# An antibody against a DUF433 protein, mutation by mutation

Our target is a DUF433 domain-containing protein from the Bacteroidota/Chlorobiota group. The site we are looking at combines helices bearing acidic side chains with the loops beside them.

Here is the target: MNYGAINIDYETMGGTPVFTGTRVPIQTLFDYIEGGDDLNEFLDDYPTVLKEVAIQVLEMAKKTLTNEKMLYENFAG

And here is our starting antibody Fv: VH: QVQLQESGPGLVKPSQTLSLTCSFSGFSGSTRLHDWGWIRQPSGKGLEWLAYIDYYDNIVYNPSLKSRLTISKDTSKNQVSLKITSVTAADTAVYFCARITPEAVAYWGQGTLVTVSS VL: DIQMTQSTSSLSASVGDRVTITCRASQRIDNILAWYQQKPGKAVKLLIYYANKLESGVPSRFSGSGSGTDYTLTISSLQQEDFATYFCQQAYDYPWTFGQGTKLEIK

Backbone model:
């Protein structure tokens, strides 16, 4: 299943979401940012991830989190 | 510059446990989110992947050796370690530690020779 | 296990030559293939990953190509420092496996 910048393939990565065209988990980018490391440090360490693809993933997250309806539908208890 | 340096006993007797430590340095950023592994090369033979540990501490061993291998890391000391129990002459090799990504071995250590002999 | 075969164990060439080293996988590996350079007394160095991506700091005379089961490393104009042993490696499926190596020697 491909979501533009995100790919899920149950046969190769057990269904772990990865950056399209790579085997690098989406979670790894967020682990860098949450630990105080920046986007360029992540890209240097995982060079198969193109900068524009990483930015697309960040934009997907931003769109969800800055939309009141989407916040309510996905995170309201 | 990135450096990975293996440290080991040089000589180990059969049936003993082989212990290796790798010290890593020279990365421009934090290594807390890096994955690490071990590879060996017996004399005149091909490279054999042994073990990998990711930054969440998930571990994968080469199935042919899995019961004898233990990989661990101590990121506070910039170290990754490997133990091989019950060694035989077949375990004689140059041992490399490695920084690993999902697609390749990004950096290799210089290698350390371990000989298993009586 | 996926077997990686480098059919040529040794290759002689001169400085300035174009050199091609081949690697075959026993099954398709979706371009999850890397090339390494090994010299005596030096750490093994990654050259190419994901079949055709050049590692940072590796000279542009190195290139990788191929797909499916058949992959190549090309050195477009051989330099003195390129005499070494070259290994391919698949990271598609566990356990990761390496080719036997191709030693590139000065003619």
């Amino acid at each position: 299943m491909n979501y533009g910048a995100i790919n899920i393939d149950y046969e190769t990565m057990g269904g772990t979401p990865v950056f399209t065209g790579t085997r690098v988990p989406i979670q790894t980018l967020f682990d860098y940012i949450e630990g105080g490391d920046d986007l360029n440090e992540f890209l240097d360490d995982y060079p198969t991830v193109l900068k524009e693809v990483a930015i697309q993933v960040l934009e997907m997250a931003k769109k969800t989190l800055t939309n009141e309806k989407m916040l309510y539908e996905n995170f309201a208890g | 510059q990135v450096q990975l340096q293996e440290s080991g006993p040089g000589l180990v007797k059969p049936s003993q446990t082989l212990s290796l430590t790798c010290s890593f340095s020279g990365f421009s950023g934090s290594t807390r989110l890096h994955d690490w592994g071990w590879i060996r090369q017996p004399s005149g033979k091909g490279l054999e992947w042994l073990a990998y540990i990711d930054y969440y501490d998930n571990i994968v061993y080469n199935p042919s050796l899995k019961s004898r291998l233990t990989i661990s890391k101590d990121t506070s000391k910039n170290q990754v370690s490997l133990k091989i129990t019950s060694v035989t002459a077949a375990d004689t090799a140059v041992y490399f530690c490695a920084r690993i990504t999902p697609e390749a071995v990004a950096y290799w250590g210089q290698g350390t020779l371990v000989t298993v002999s009586s | 296990d996926i077997q990686m075969t480098q059919s040529t164990s040794s290759l002689s060439a001169s400085v300035g030559d174009r050199v091609t080293i081949t690697c075959r996988a026993s099954q398709r590996i979706d371009n999850i293939l890397a090339w390494y350079q090994q010299k005596p007394g030096k750490a093994v160095k990654l050259l190419i990953y994901y079949a055709n991506k050049l590692e940072s700091g590796v000279p542009s005379r190195f290139s990788g190509s191929g797909s499916g089961t058949d992959y190549t490393l090309t050195i477009s104009s051989l330099q003195q420092e390129d005499f070494a042993t070259y290994f391919c490696q698949q990271a598609y499926d566990y356990p990761w496996t390496f080719g036997q190596g191709t030693k590139l020697e000065i003619k």

Numbering runs sequentially along each chain, and I label antibody residues heavy or light. The target's helices present Q27, T28, D31, Y32, G35, E41 and D45. Its loops add T12, G21 through P25, G36, D37, and Y46 through T48.

Every structure and effect I describe comes from computer prediction, not measurement. Each mutant is made from the best design so far, which I call the template.

## Mutant 1

For heavy L33I, heavy Y56W and light A91L, predicted binding to the target is lower. In the template, heavy L33 rests against target D31 and Y32, heavy Y56 hydrogen-bonds to target Q27 and D31, and light A91 grazes target R23. Losing the tyrosine hydroxyl or adding bulk could hurt, but the mutant has no reliable placement to tell us. We keep the starting design.

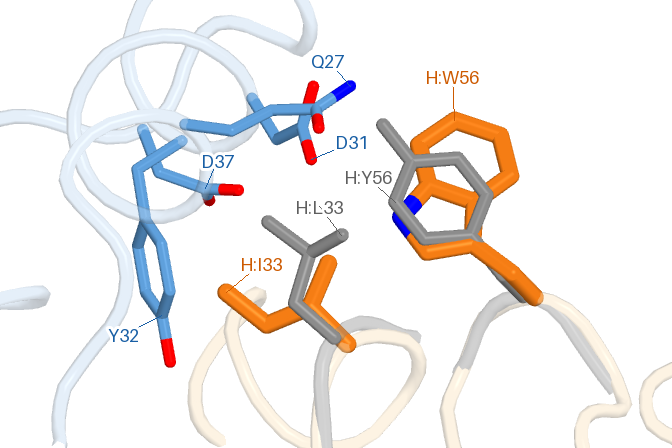
Heavy L33I and Y56W are overlaid on the earlier pose near target Q27, D31, Y32 and D37, with old side chains gray, new ones orange and target residues blue. Throughout, dashed lines are the polar contacts of just the one model drawn; only those that persist from model to model count as bonds in the text.

## Mutant 2

Heavy Y56R appears to improve modelled binding. Like the tyrosine, this CDR-H2 arginine lies against target Q27 and hydrogen-bonds to it. The bond to target D31 goes, as does the one from heavy R32 to that residue's backbone. So the contacts don't explain the gain, though a positive charge may suit this acidic neighborhood. This becomes our template.

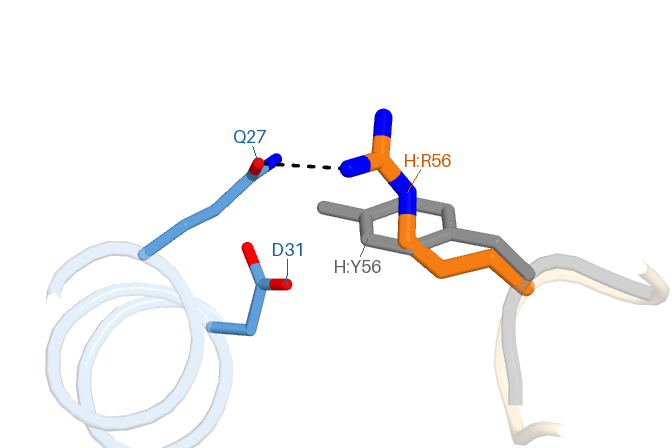
Heavy Y56R is shown with target Q27 and D31.

## Mutant 3

With heavy L33K, R56K and E103P, the predicted complex seems far more loosely bound. Its geometry is uncertain, so we reason from the template. Lysine puts a charge where heavy L33 meets target Y32, and shortens the side chain reaching target Q27. Proline cannot reproduce the hydrogen bonds from heavy E103 to target T48 and the R23 backbone. Any of these could matter, and we keep none.

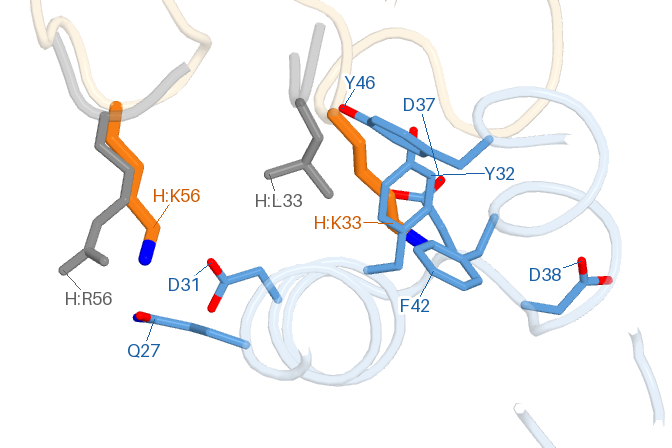
Heavy L33K and R56K are overlaid on the earlier pose near target Q27, D31, Y32, D37 and Y46.

## Mutant 4

The predicted interaction between the target and the heavy G29L, R32Y, T101S mutant suffers badly, and no dependable pose emerges. Heavy G29 and T101 only brush the target in the template. Heavy R32, however, forms a salt bridge with target D37 and hydrogen-bonds to the G35 backbone. Tyrosine cannot supply that charge, although replacing a flexible glycine might also distort CDR-H1. The template stays.

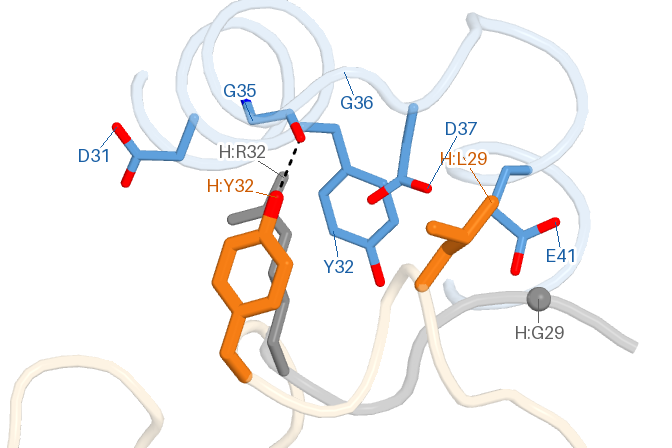
Heavy R32Y and G29L are shown with target D31, Y32, G35, G36, D37 and E41.

## Mutant 5

Following light Y50L, the target is expected to be bound about as well as by the template. The CDR-L2 tyrosine lies against target G21 and T22, whereas leucine touches target T48. One packing contact may be standing in for another, suggesting that the ring is dispensable here. Without a gain, we retain tyrosine.

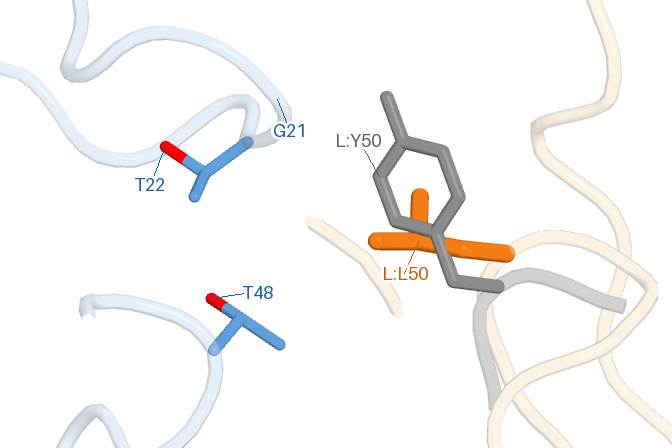
Light Y50L is shown with target G21, T22 and T48.

## Mutant 6

For heavy L33F, heavy A104M and light I32V, predicted binding is much higher. Phenylalanine keeps leucine's contacts with target D31 and Y32 and extends to G35. Methionine reaches target P47, where alanine has no steady contact, and valine still sits against target R23. Nearby, heavy T101 settles against target Y46 and light Y49 against target P47, while light Y50 leaves target G21.

Fuller nonpolar packing is a plausible reason, but we cannot credit any one mutation. All three enter the template.

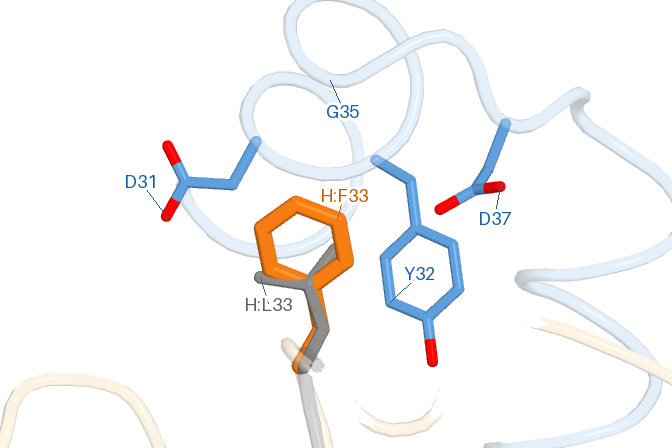
Heavy L33F is shown with target D31, Y32, G35 and D37.

## Mutant 7

Light Y92W appears to have essentially no effect on computed binding. This CDR-L3 position hydrogen-bonds to target R23 through its own backbone, which works with either side chain. The larger ring trades packing against target T12 for packing against R23, apparently an even exchange. The template is unchanged.

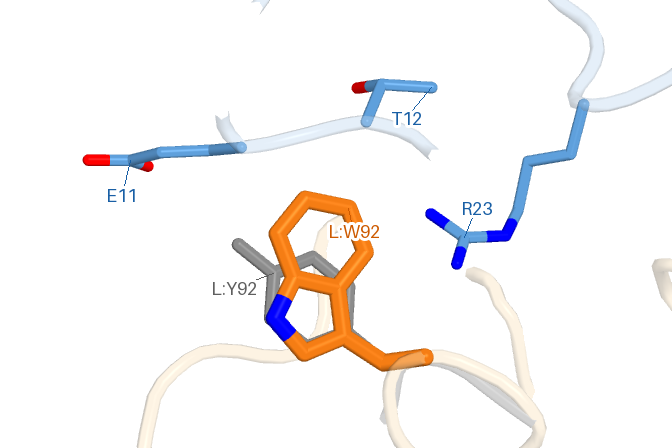
Light Y92W is shown with target E11, T12 and R23.

## Mutant 8

With heavy F33L, Y55Q and M104Y, the modelled complex seems more loosely bound. Heavy position 33 loses its contact with target G35 and its backbone bond to target Y46. Heavy Y55 both covers and hydrogen-bonds to target T28 and D31, but glutamine keeps only the T28 bond. Heavy Y104 merely skims target D45 and P47.

Heavy R56 swaps its bond to target Q27 for a salt bridge with D31, while heavy H34 and R99 loosen their hold on target D45. The scattered losses seem to outweigh the new charge pair, so we keep the template.

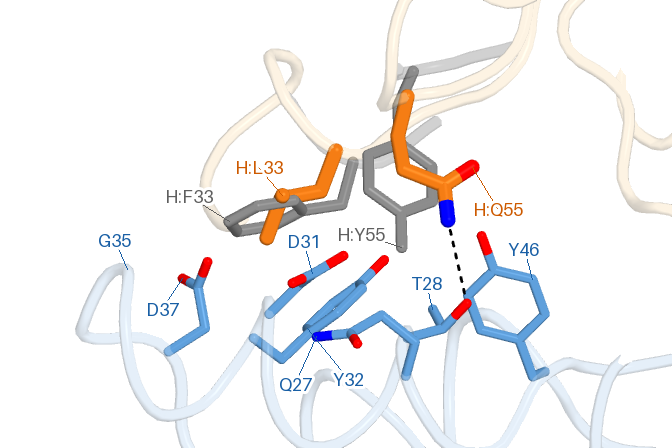
Heavy F33L and Y55Q are shown with target residues including T28, D31, Y32, G35 and Y46.

## Mutant 9

The computed interaction between the target and the heavy G29R, H34N, Y55N mutant suffers. The new arginine finds no steady partner. At heavy 34, asparagine abandons histidine's partner, target D45, for Y32 and Y46. At heavy 55, asparagine still bonds to target D31 but loses T28 and the ring's packing.

Again heavy R56 gains a salt bridge with target D31, and again heavy R99 loses its bond to the target's D45 backbone. I infer that small polar groups replace these rings poorly, though neither change is isolated. Nothing carries forward.

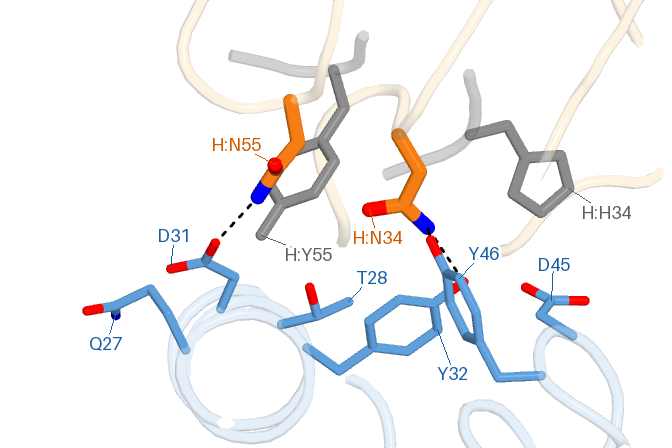
Heavy H34N and Y55N are shown with target Q27, T28, D31, Y32, D45 and Y46.

## Mutant 10

Following heavy E103Q, the target is predicted to be bound far worse than by the template. This CDR-H3 glutamate nestles against target R23 and T48, hydrogen-bonding to T48 and the R23 backbone. Glutamine is almost the same size, yet the mutant cannot be placed with confidence. That points to the carboxylate, a strong hydrogen-bond acceptor whose charge may also suit the nearby target arginine. Glutamate stays.

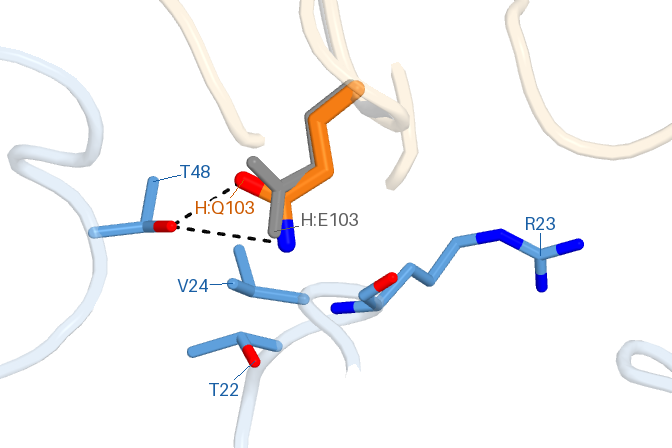
Heavy E103Q is shown with target T22, R23, V24 and T48.

## Mutant 11

For heavy F33L, D57G and I59T, predicted binding is roughly steady. Leucine gives up target G35 but keeps the packing against D31 and Y32 and the backbone bond to Y46. Heavy positions 57 and 59 make no lasting target contact before or after. Unless those mutations compensate, phenylalanine alone probably doesn't account for the large gain in mutant 6. We stay with the template.

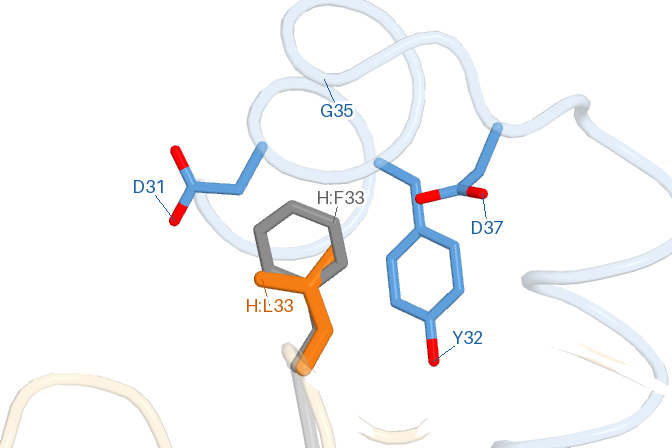
Heavy F33L is shown with target D31, Y32, G35 and D37.

## Mutant 12

Heavy F33W, T101D and P102Y appear to impair predicted binding severely, leaving no trustworthy pose. In the template, heavy T101 and P102 both lean on target Y46, and the proline also meets target R23. Aspartate brings negative charge near target D45, losing proline may reshape CDR-H3, and tryptophan may crowd the target's helix. We cannot separate these possibilities, and the template stands.

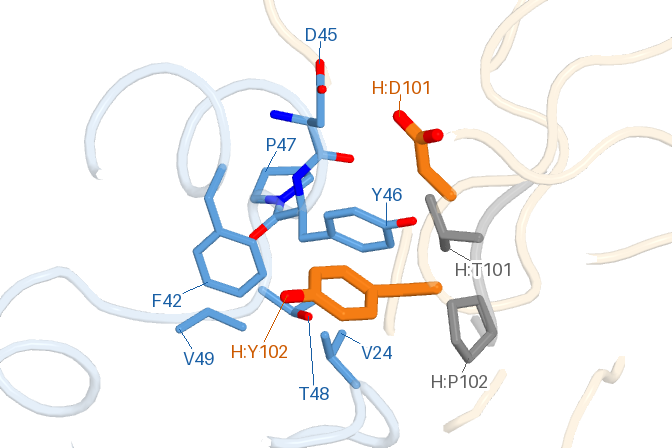
Heavy P102Y and T101D are overlaid on the earlier pose near target V24, D45, Y46, P47 and T48.

## Mutant 13

With heavy E103T, the modelled complex seems far more loosely bound, and its arrangement is unresolved. Threonine is neutral and probably too short to link target T48 with the R23 backbone. Since glutamine has the length and also fares badly, the missing carboxylate is the simplest shared explanation. We keep glutamate.

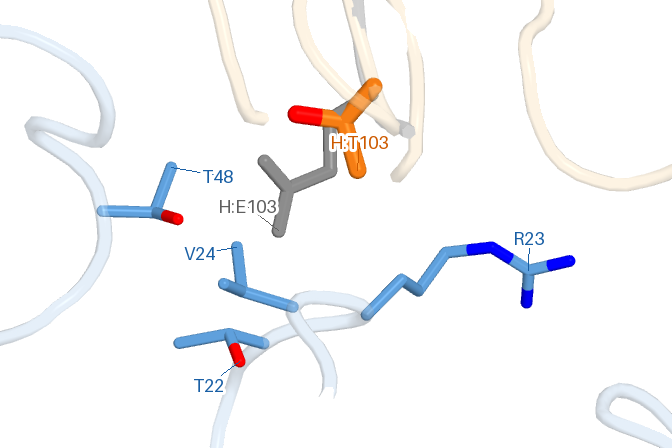
Heavy E103T is overlaid on the earlier pose near target T22, R23, V24 and T48.

## Mutant 14

The predicted interaction between the target and the heavy I100M, light N52D, light Y92W mutant benefits. Tryptophan now keeps tyrosine's contact with target T12 while also covering R23, and light Y50 gains a hydrogen bond to the target's G21 backbone. Neither heavy 100 nor light 52 steadily touches the target, before or after.

Remember that light Y92W alone makes little difference. Its companions may therefore act indirectly, perhaps by adjusting the loops. All three join the template.

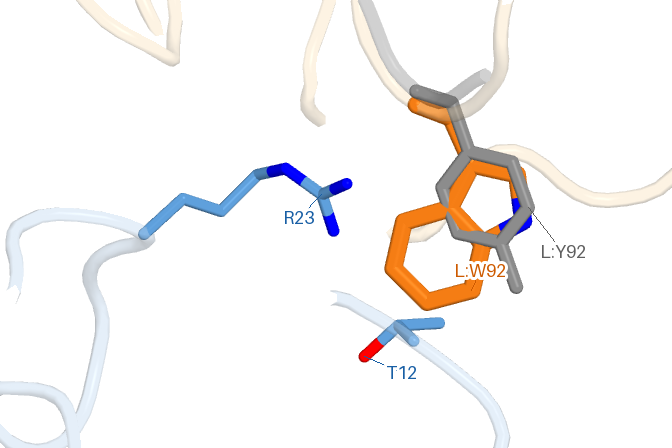
Light Y92W is shown with target T12 and R23.

## Mutant 15

Following heavy R32H, H34F and E103Q, the target is expected to be bound far worse than by the template. Histidine at heavy 32 loses arginine's hold on target G35 and D37. Phenylalanine at heavy 34 touches target D45 but cannot hydrogen-bond to it. Heavy Q103 keeps target T48 and picks up T22 but loses R23, and light V32 and Y50 lose packing too. Heavy E103Q causes a large drop alone, so the cost of the others is unclear. We keep none.

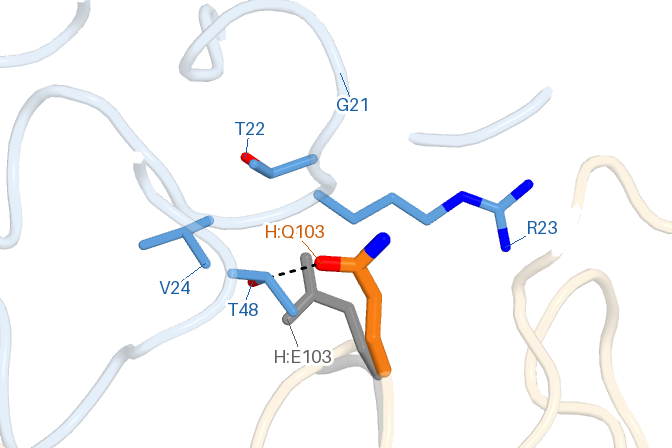
Heavy E103Q is shown with target G21, T22, R23, V24 and T48.

## What this target wants

Our best design is mutant 14, carrying heavy L33F, Y56R, I100M and A104M with light I32V, N52D and Y92W. It is predicted to bind far better than the start, with a confidently modelled interface.

Here is its sequence: VH: QVQLQESGPGLVKPSQTLSLTCSFSGFSGSTRFHDWGWIRQPSGKGLEWLAYIDYRDNIVYNPSLKSRLTISKDTSKNQVSLKITSVTAADTAVYFCARMTPEMVAYWGQGTLVTVSS VL: DIQMTQSTSSLSASVGDRVTITCRASQRIDNVLAWYQQKPGKAVKLLIYYADKLESGVPSRFSGSGSGTDYTLTISSLQQEDFATYFCQQAWDYPWTFGQGTKLEIK

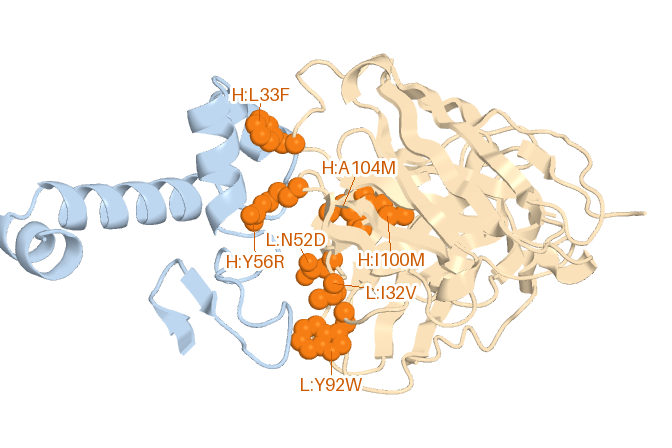
The final complex shows the target in pale blue, the antibody in pale orange, and side chains that differ from the start as orange spheres.

So what do the predictions favor? Most clearly, they favor glutamate at heavy 103, against target R23 and T48, and arginine over tyrosine at heavy 56, beside target Q27.

From combined mutations, and so less certainly, they favor partners for the target's acids: heavy R32 for a salt bridge to D37, heavy H34 for a hydrogen bond to D45, and the ring and hydroxyl of heavy Y55 for D31 and T28. They also favor close packing, with phenylalanine or leucine at heavy 33 against target Y32, and heavy T101 and P102 against target Y46. Methionine at heavy 104 accompanies the largest gain, although its contact with target P47 does not persist in the final model.

The light chain looks more forgiving, accepting tyrosine or leucine at 50 and tyrosine or tryptophan at 92. In the heavy chain, the predictions argue against combinations that shrink 55, remove the charge at 32, or put charge and bulk at 101 and 102. Above all, they argue against giving up the carboxylate at heavy 103.